Side-chain replacements in a nanobody directed at a Mesorhizobium DUF982 protein

The target was a DUF982 domain-containing protein from Mesorhizobium: MKGSRPVISLLDFDILSRALTSAIRESPESDSMVQARELVCLYTGKKSADQNLIAALLHASRAQLDVEASKTNRPARID

The starting binder was a nanobody (VHH) of 123 residues: EVQLVESGGGLVKPGGSLRLSCAASGRTLSNYNMAWFRQAPGKEREFVSAILINGVLLYADSVKGRFTISRDNAKNSLYLQMNSLRAEDTAVYYCAAKPTAPDFGSSENYDYWGQGTLVTVSS

The predicted pose of the binder on its target:
Amino acid sequence: MKGSRPVISLLDFDILSRALTSAIRESPESDSMVQARELVCLYTGKKSADQNLIAALLHASRAQLDVEASKTNRPARID
Amino acid sequence: EVQLVESGGGLVKPGGSLRLSCAASGRTLSNYNMAWFRQAPGKEREFVSAILINGVLLYADSVKGRFTISRDNAKNSLYLQMNSLRAEDTAVYYCAAKPTAPDFGSSENYDYWGQGTLVTVSS
């Protein structure tokens, strides 16, 4: 495949996805696609962001948020 | 339901190259996030590289720029091209697959594993 594939270190990907999760949690009314694009542009120093990297970050952040929700959704104990 | 078989390991001198292959059967690799891990004697298994379903490539800092992960959907195979090999790259390399996104660096979250292929980098 001749086209560019986005490449990122695991460490940087984890940092970005968790930063995105924090941004979504702090500003749930904001467009998460825009938040992700801004983070990628900041990380790369470029004016545009790879759409596949944005999608991967959104999926990872959604999964992180789902795990958080399952932890806080435990029923109260009945003792 | 997915079976993974690694091959291509062997003995190579420092500065040399090897290409590892991971052949899959049972299901197509394009539906999985795929990764290479490695484990040296006496050490914990560590993340090497991943190719995500949507094509994003992840690398451990220690191998970035030297290793290249790729996937051939027609052959249902995953590859790891290893260049500029060093003694510290000596390990058993494992191919792994998972359908979900989080924690790509943690081996605990991968559902399917191959048996491993040994890479030895020595003079």

The site on the target comprised a loop (R5, P6), a short strand (V7, I8, S9) and a helical surface (L10, F13, N52, L53, A55, A56, H59, A60, A63). Residues are numbered sequentially along each chain, not by an antibody scheme. All structures and binding effects were computational predictions, and none was measured. Each candidate was compared with its parent, the best design up to that point.

1. The first candidate changed N to Q at position 54, in the binder's CDR2 loop. Its predicted association with the target was strongly favored over that of the parent. The starting design could not be placed reliably on the target, whereas Q54 lay against target A55 and A56 and formed a hydrogen bond to H59. Both side chains end in an amide, so glutamine probably presented that group to the histidine in a better position. This candidate became the parent.

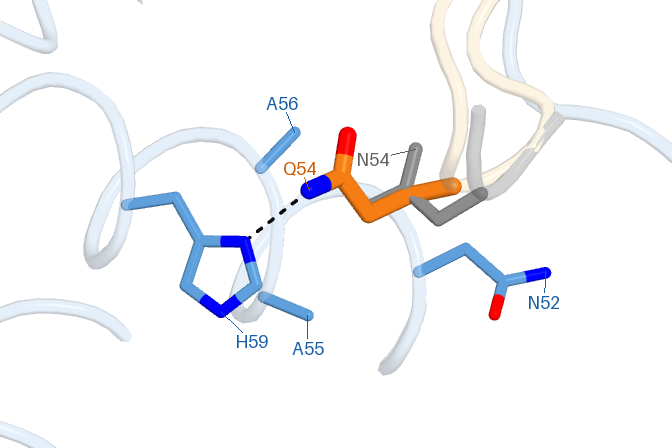
N to Q at binder position 54, with the old side chain in gray, the new one in orange, and target N52, A55, A56 and H59 in blue. Only one of the repeated predictions is pictured each time, with dashes for its possible hydrogen bonds; the text goes by what most predictions agree on, which may be fewer bonds.

2. With L to M at position 52, in CDR2, predicted binding went down. L52 had rested against target F13, and methionine kept that contact while also reaching A56. In CDR3, however, binder A101 lost its contact with target A60, and binder P102 lost its contact with target Q64. The longer side chain may have shifted the binder enough to cost more than it gained. L52 was retained.

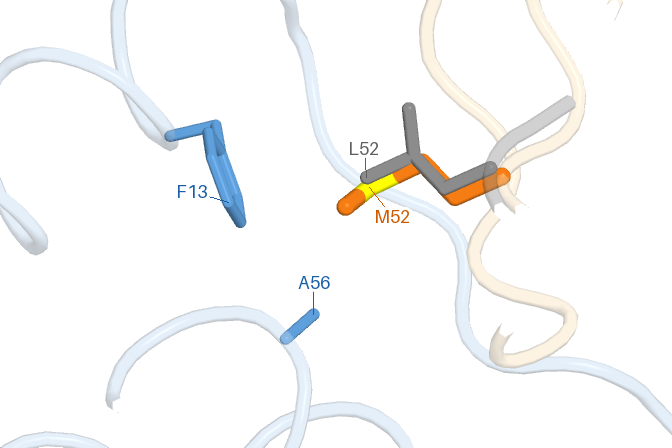
L to M at binder position 52, beside target F13 and A56.

3. With V to W introduced at position 56, in CDR2, the computed affinity fell sharply. V56 had nestled among target P6, N52, L53 and A56, where the loop meets a helix, but the candidate had no dependable binding arrangement. A space suited to valine was probably too small for an indole ring.

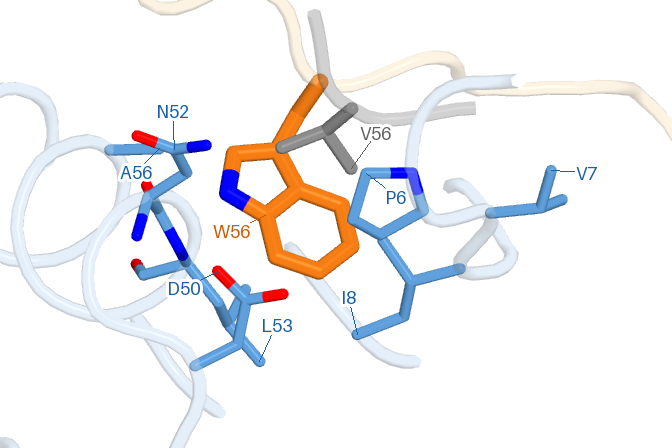
V to W at binder position 56, among target residues including P6, N52, L53 and A56.

4. Following the replacement of Q by T at position 54, modelled binding was greatly reduced. The parent's glutamine had touched target A55 and A56 and hydrogen-bonded to H59; with threonine, the placement of the binder became uncertain. Threonine is polar, but its hydroxyl sits close to the backbone and may have been unable to reach the histidine.

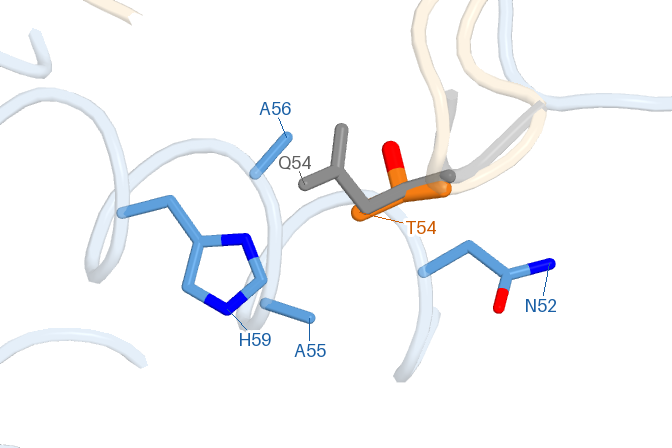
Q to T at binder position 54, with target N52, A55, A56 and H59.

5. For the binder carrying Q to V at position 54, predicted association was strongly disfavored relative to the parent. No reliable complex emerged. Valine might suit the methyl groups of target A55 and A56, but its side chain cannot form a hydrogen bond, so the loss of the link to H59 was a plausible cause. Q54 stayed.

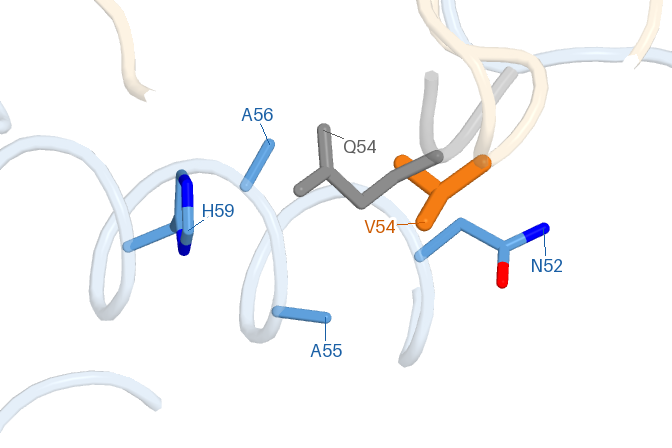
Q to V at binder position 54, with target N52, A55, A56 and H59.

6. This candidate combined Q to N at position 54 with G to H at position 105, in CDR3, and its predicted binding went down steeply. In the parent, Q54 had bonded to target H59 and G105 had only grazed target L10. The candidate, like the starting design, could not be positioned with confidence. The return to asparagine may have sufficed to explain this; H105 did not compensate, but its own effect was not isolated.

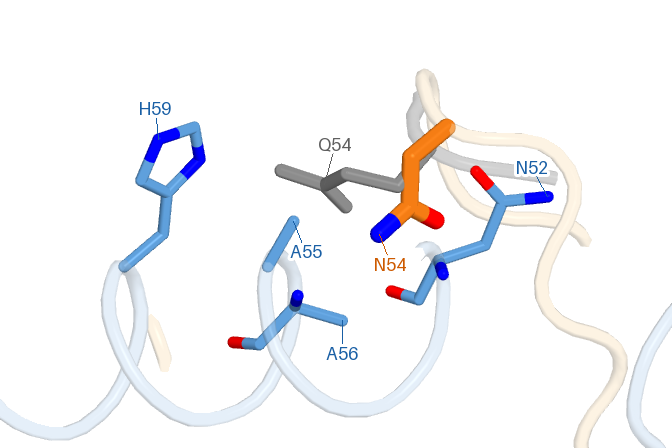
Q to N at binder position 54, with the variant laid onto the parent's pose near target N52, A55, A56 and H59.

7. With V to Y introduced at position 56, the expected affinity fell far below that of the parent. Valine's fit against target P6, N52, L53 and A56 gave way to an uncertain complex. Tyrosine is smaller than tryptophan and offers a hydroxyl, but its ring probably crowded the same space.

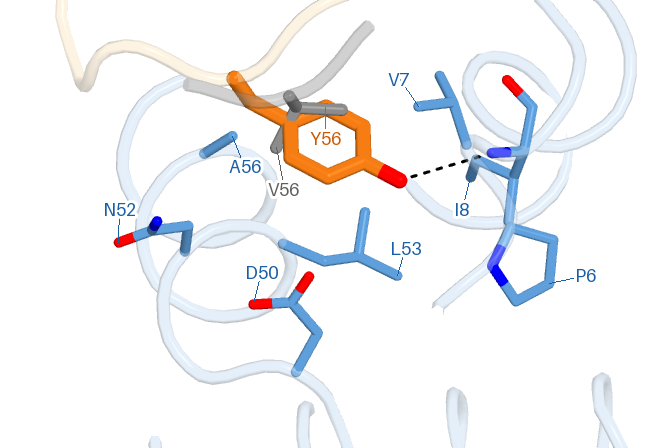
V to Y at binder position 56, among target residues including P6, N52, L53 and A56.

8. Following the replacement of L by V at position 52, predicted binding was essentially unaltered. The shorter side chain gave up leucine's contact with target F13 and only brushed A56. That contact therefore seemed dispensable, and the position appeared to tolerate a smaller hydrophobic residue better than the longer methionine. With no clear gain, the parent was kept.

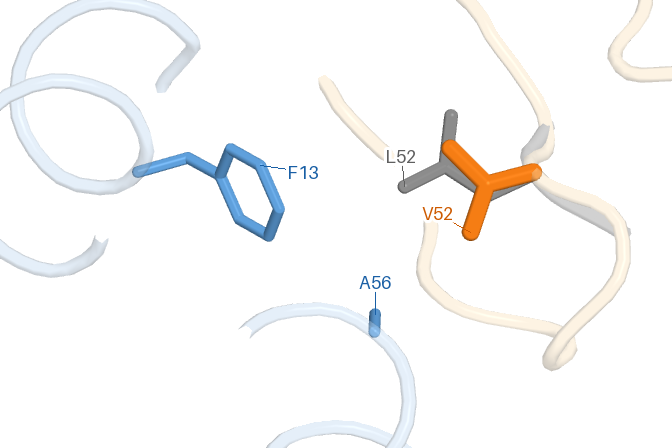
L to V at binder position 52, beside target F13 and A56.

9. For the binder carrying G to I at position 55, in CDR2, computed association was strongly disfavored. G55 had made only glancing contact with target R5 and P6, and the candidate had no well-defined position on the target. A branched hydrocarbon was probably a poor neighbor for the charged arginine, and it may also have strained the binder's loop.

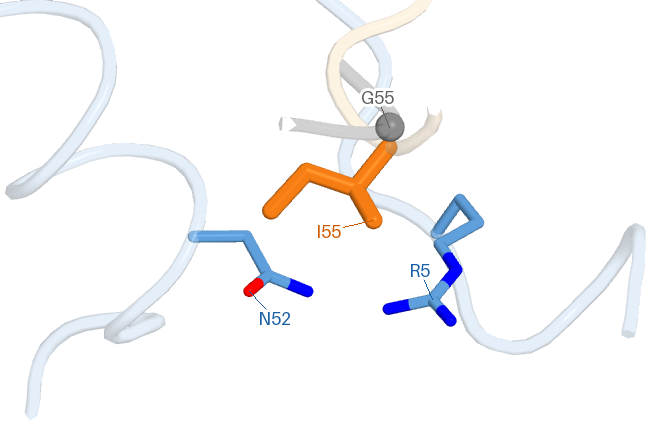
G to I at binder position 55, with the variant laid onto the parent's pose near target R5 and N52.

10. When V to I at position 56 was paired with A to S at position 101, in CDR3, predicted binding went down markedly. V56 had sat between target P6 and the helix bearing N52, L53 and A56, while A101 had rested on target A60. The new contacts could not be assigned reliably. Isoleucine may have overfilled a tight space, or serine's hydroxyl may have suited a nonpolar contact poorly, but the two effects could not be separated.

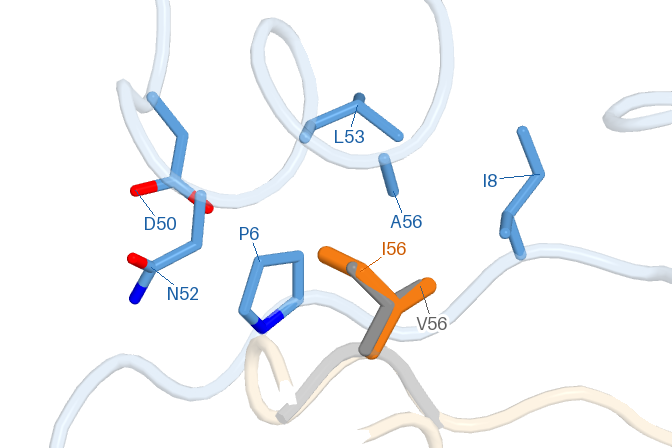
V to I at binder position 56, with target P6, I8, D50, N52, L53 and A56.

11. With F to W introduced at position 104, in CDR3, the modelled affinity fell sharply. F104 had made an aromatic contact with target F13, whereas the tryptophan candidate gave no trustworthy complex. Both residues are aromatic, which suggested that the size and shape of the ring mattered here. F104 was retained.

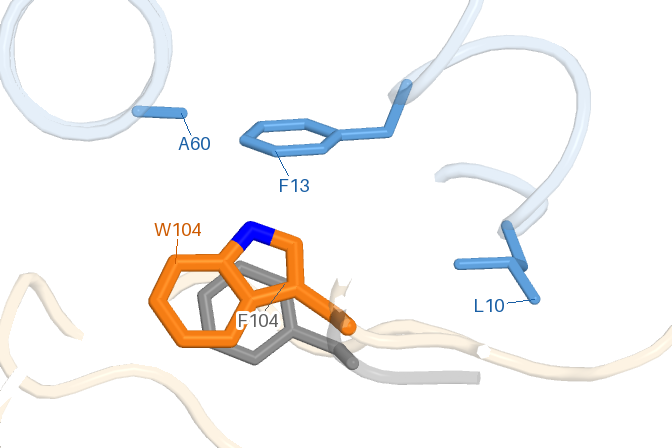
F to W at binder position 104, near target L10, F13 and A60.

12. Following the replacement of G by D at position 55, predicted binding was enhanced. Where glycine had scarcely reached target R5 and P6, aspartate lay against R5 and formed a salt bridge with it. The position could thus accept a side chain, and the contrast with isoleucine suggested that the gain came from pairing a negative carboxylate with the positive arginine. This candidate, carrying Q54 and D55, became the parent.

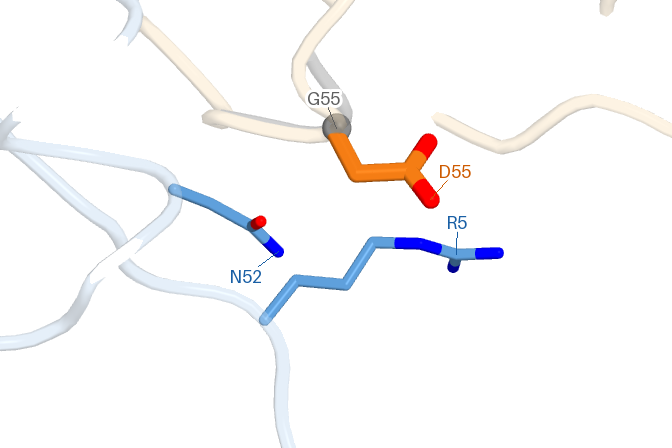
G to D at binder position 55, with target R5 and N52.

13. For the binder carrying D to L at position 55, predicted association was strongly disfavored relative to the new parent. Leucine could not preserve the salt bridge to target R5, and the binding arrangement became uncertain. Because leucine branches at the same point as aspartate but is bulkier and uncharged, the result supported the inference that this polar spot was ill suited to hydrocarbon.

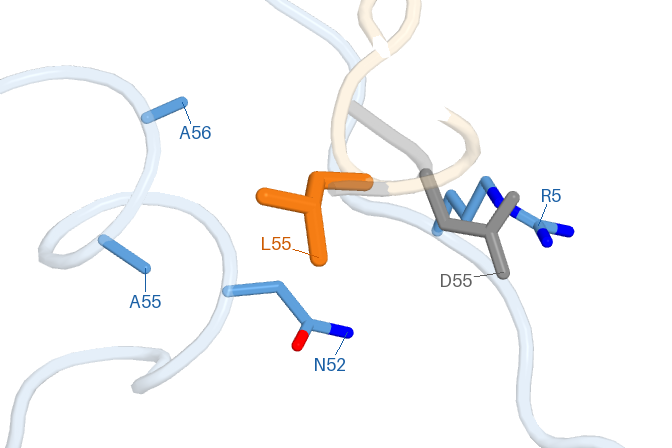
D to L at binder position 55, with target R5, N52, A55 and A56.

14. With V to W at position 56, now in the presence of D55, computed binding again went down steeply. Valine had still contacted target P6, N52, L53 and A56, and tryptophan again left the binder without a reliable placement. The neighboring aspartate apparently could not offset the bulk of the ring.

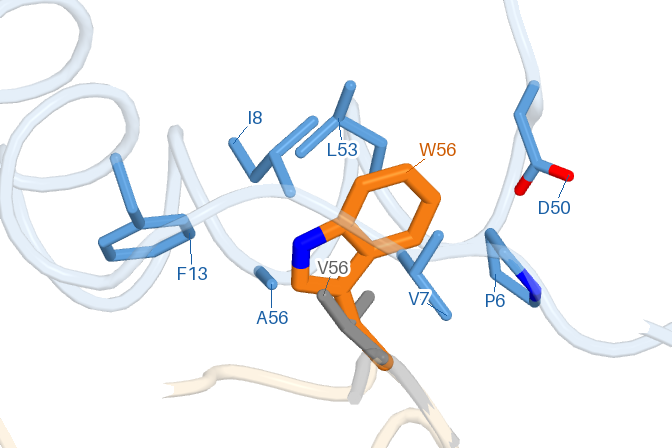
V to W at binder position 56, among target residues including P6, I8, L53 and A56.

15. With Q to M at position 54 and V to F at position 56 introduced together, the predicted affinity fell greatly. In this parent, Q54 had made a backbone hydrogen bond to target N52 in addition to its contacts with A55, A56 and H59, and V56 had occupied its usual niche. The candidate's interface was too uncertain to describe. Methionine lacks glutamine's amide, and phenylalanine resembles the rings already disfavored at position 56, so either or both could have been responsible.

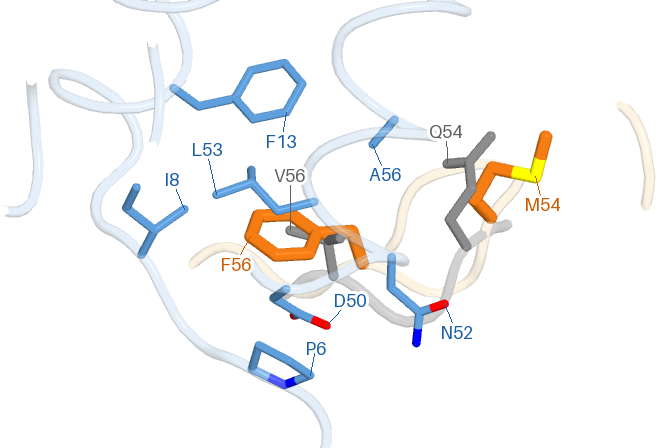
V to F at binder position 56 and Q to M at position 54, with target residues including P6, N52, L53 and A56.

16. Following Q to D at position 54 and P to A at position 102, in CDR3, predicted binding was enhanced. D54 kept the contacts with target A55 and A56 and the hydrogen bond to H59, though not the backbone bond to N52. P102 had rested on target A60, whereas A102 only skimmed A60 and A63, and binder A101 lost its contact with A60. The contacts alone did not explain the gain. Aspartate is about as long as asparagine, so length was unlikely to be the whole requirement at position 54; a carboxylate may engage histidine more effectively than a short amide does. Removing proline may also have relaxed CDR3. Neither replacement could be credited alone, and both passed into the new parent.

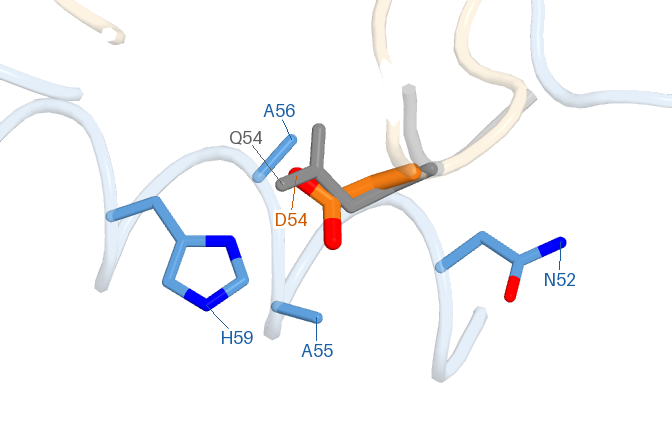
Q to D at binder position 54, with target N52, A55, A56 and H59.

17. For the binder carrying A to L at position 101, predicted association was strongly disfavored relative to the parent. A101 had by now come to lie against target H59, and leucine touched the same residue, so the contacts did not account for the loss. The larger side chain may have crowded the histidine that binder D54 also engaged. A101 was retained.

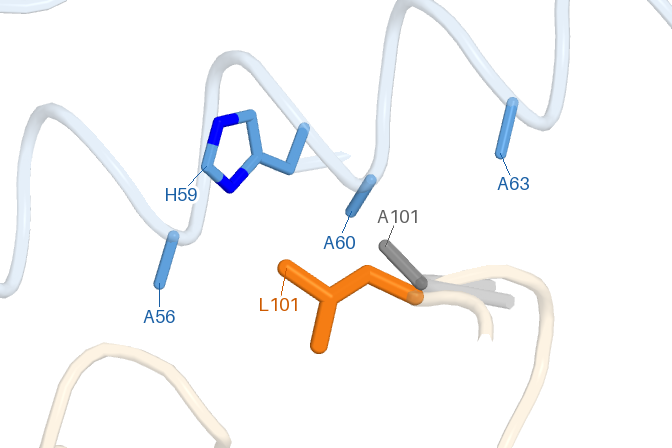
A to L at binder position 101, with target A56, H59, A60 and A63.

The best design overall was candidate 16, which was predicted to bind far better than the starting nanobody and had a confidently modelled interface. It differed from the start by N to D at position 54, G to D at position 55 and P to A at position 102.

Its sequence was: EVQLVESGGGLVKPGGSLRLSCAASGRTLSNYNMAWFRQAPGKEREFVSAILIDDVLLYADSVKGRFTISRDNAKNSLYLQMNSLRAEDTAVYYCAAKPTAADFGSSENYDYWGQGTLVTVSS

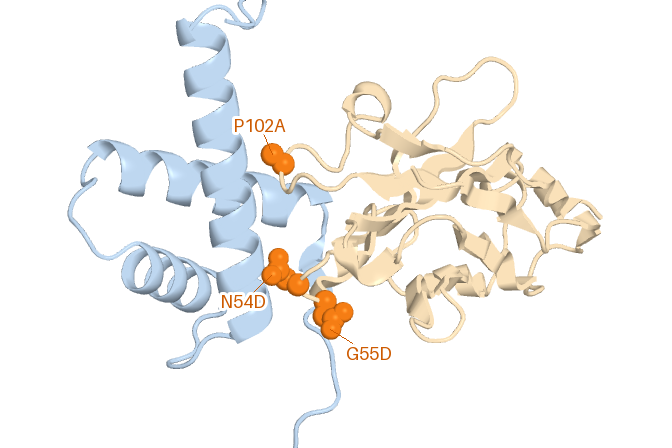
The whole final complex, with the target in pale blue, the binder in pale orange, and the side chains that differ from the start as orange spheres.

In the final model, CDR2 carried most of the interface. Binder L57 formed backbone-to-backbone hydrogen bonds with target P6 and I8, and binder Y59 did so with I8 and L10, aligning this segment with the target's strand. Both also touched target V7, and L57 reached R5. Binder L52, L58 and F104 gathered around target F13, while framework residue F47 lay against target L10. Positions 47, 57, 58 and 59 were never varied, so their preferences remained untested.

For this target, the predictions favored a binder with a hydrogen-bonding partner for target H59 at position 54 (glutamine, or aspartate as tested alongside D55 and A102), an aspartate at position 55 facing target R5, and a compact valine at position 56. They also favored keeping alanine at position 101 and phenylalanine at position 104, and accepted either leucine or valine at position 52. They weighed against asparagine, threonine or valine at 54, branched hydrophobic residues at 55, aromatic rings at 56, methionine at 52, leucine at 101 and tryptophan at 104. Overall, the predictions favored matching the target's polar groups at R5 and H59 without adding bulk to the existing nonpolar contacts.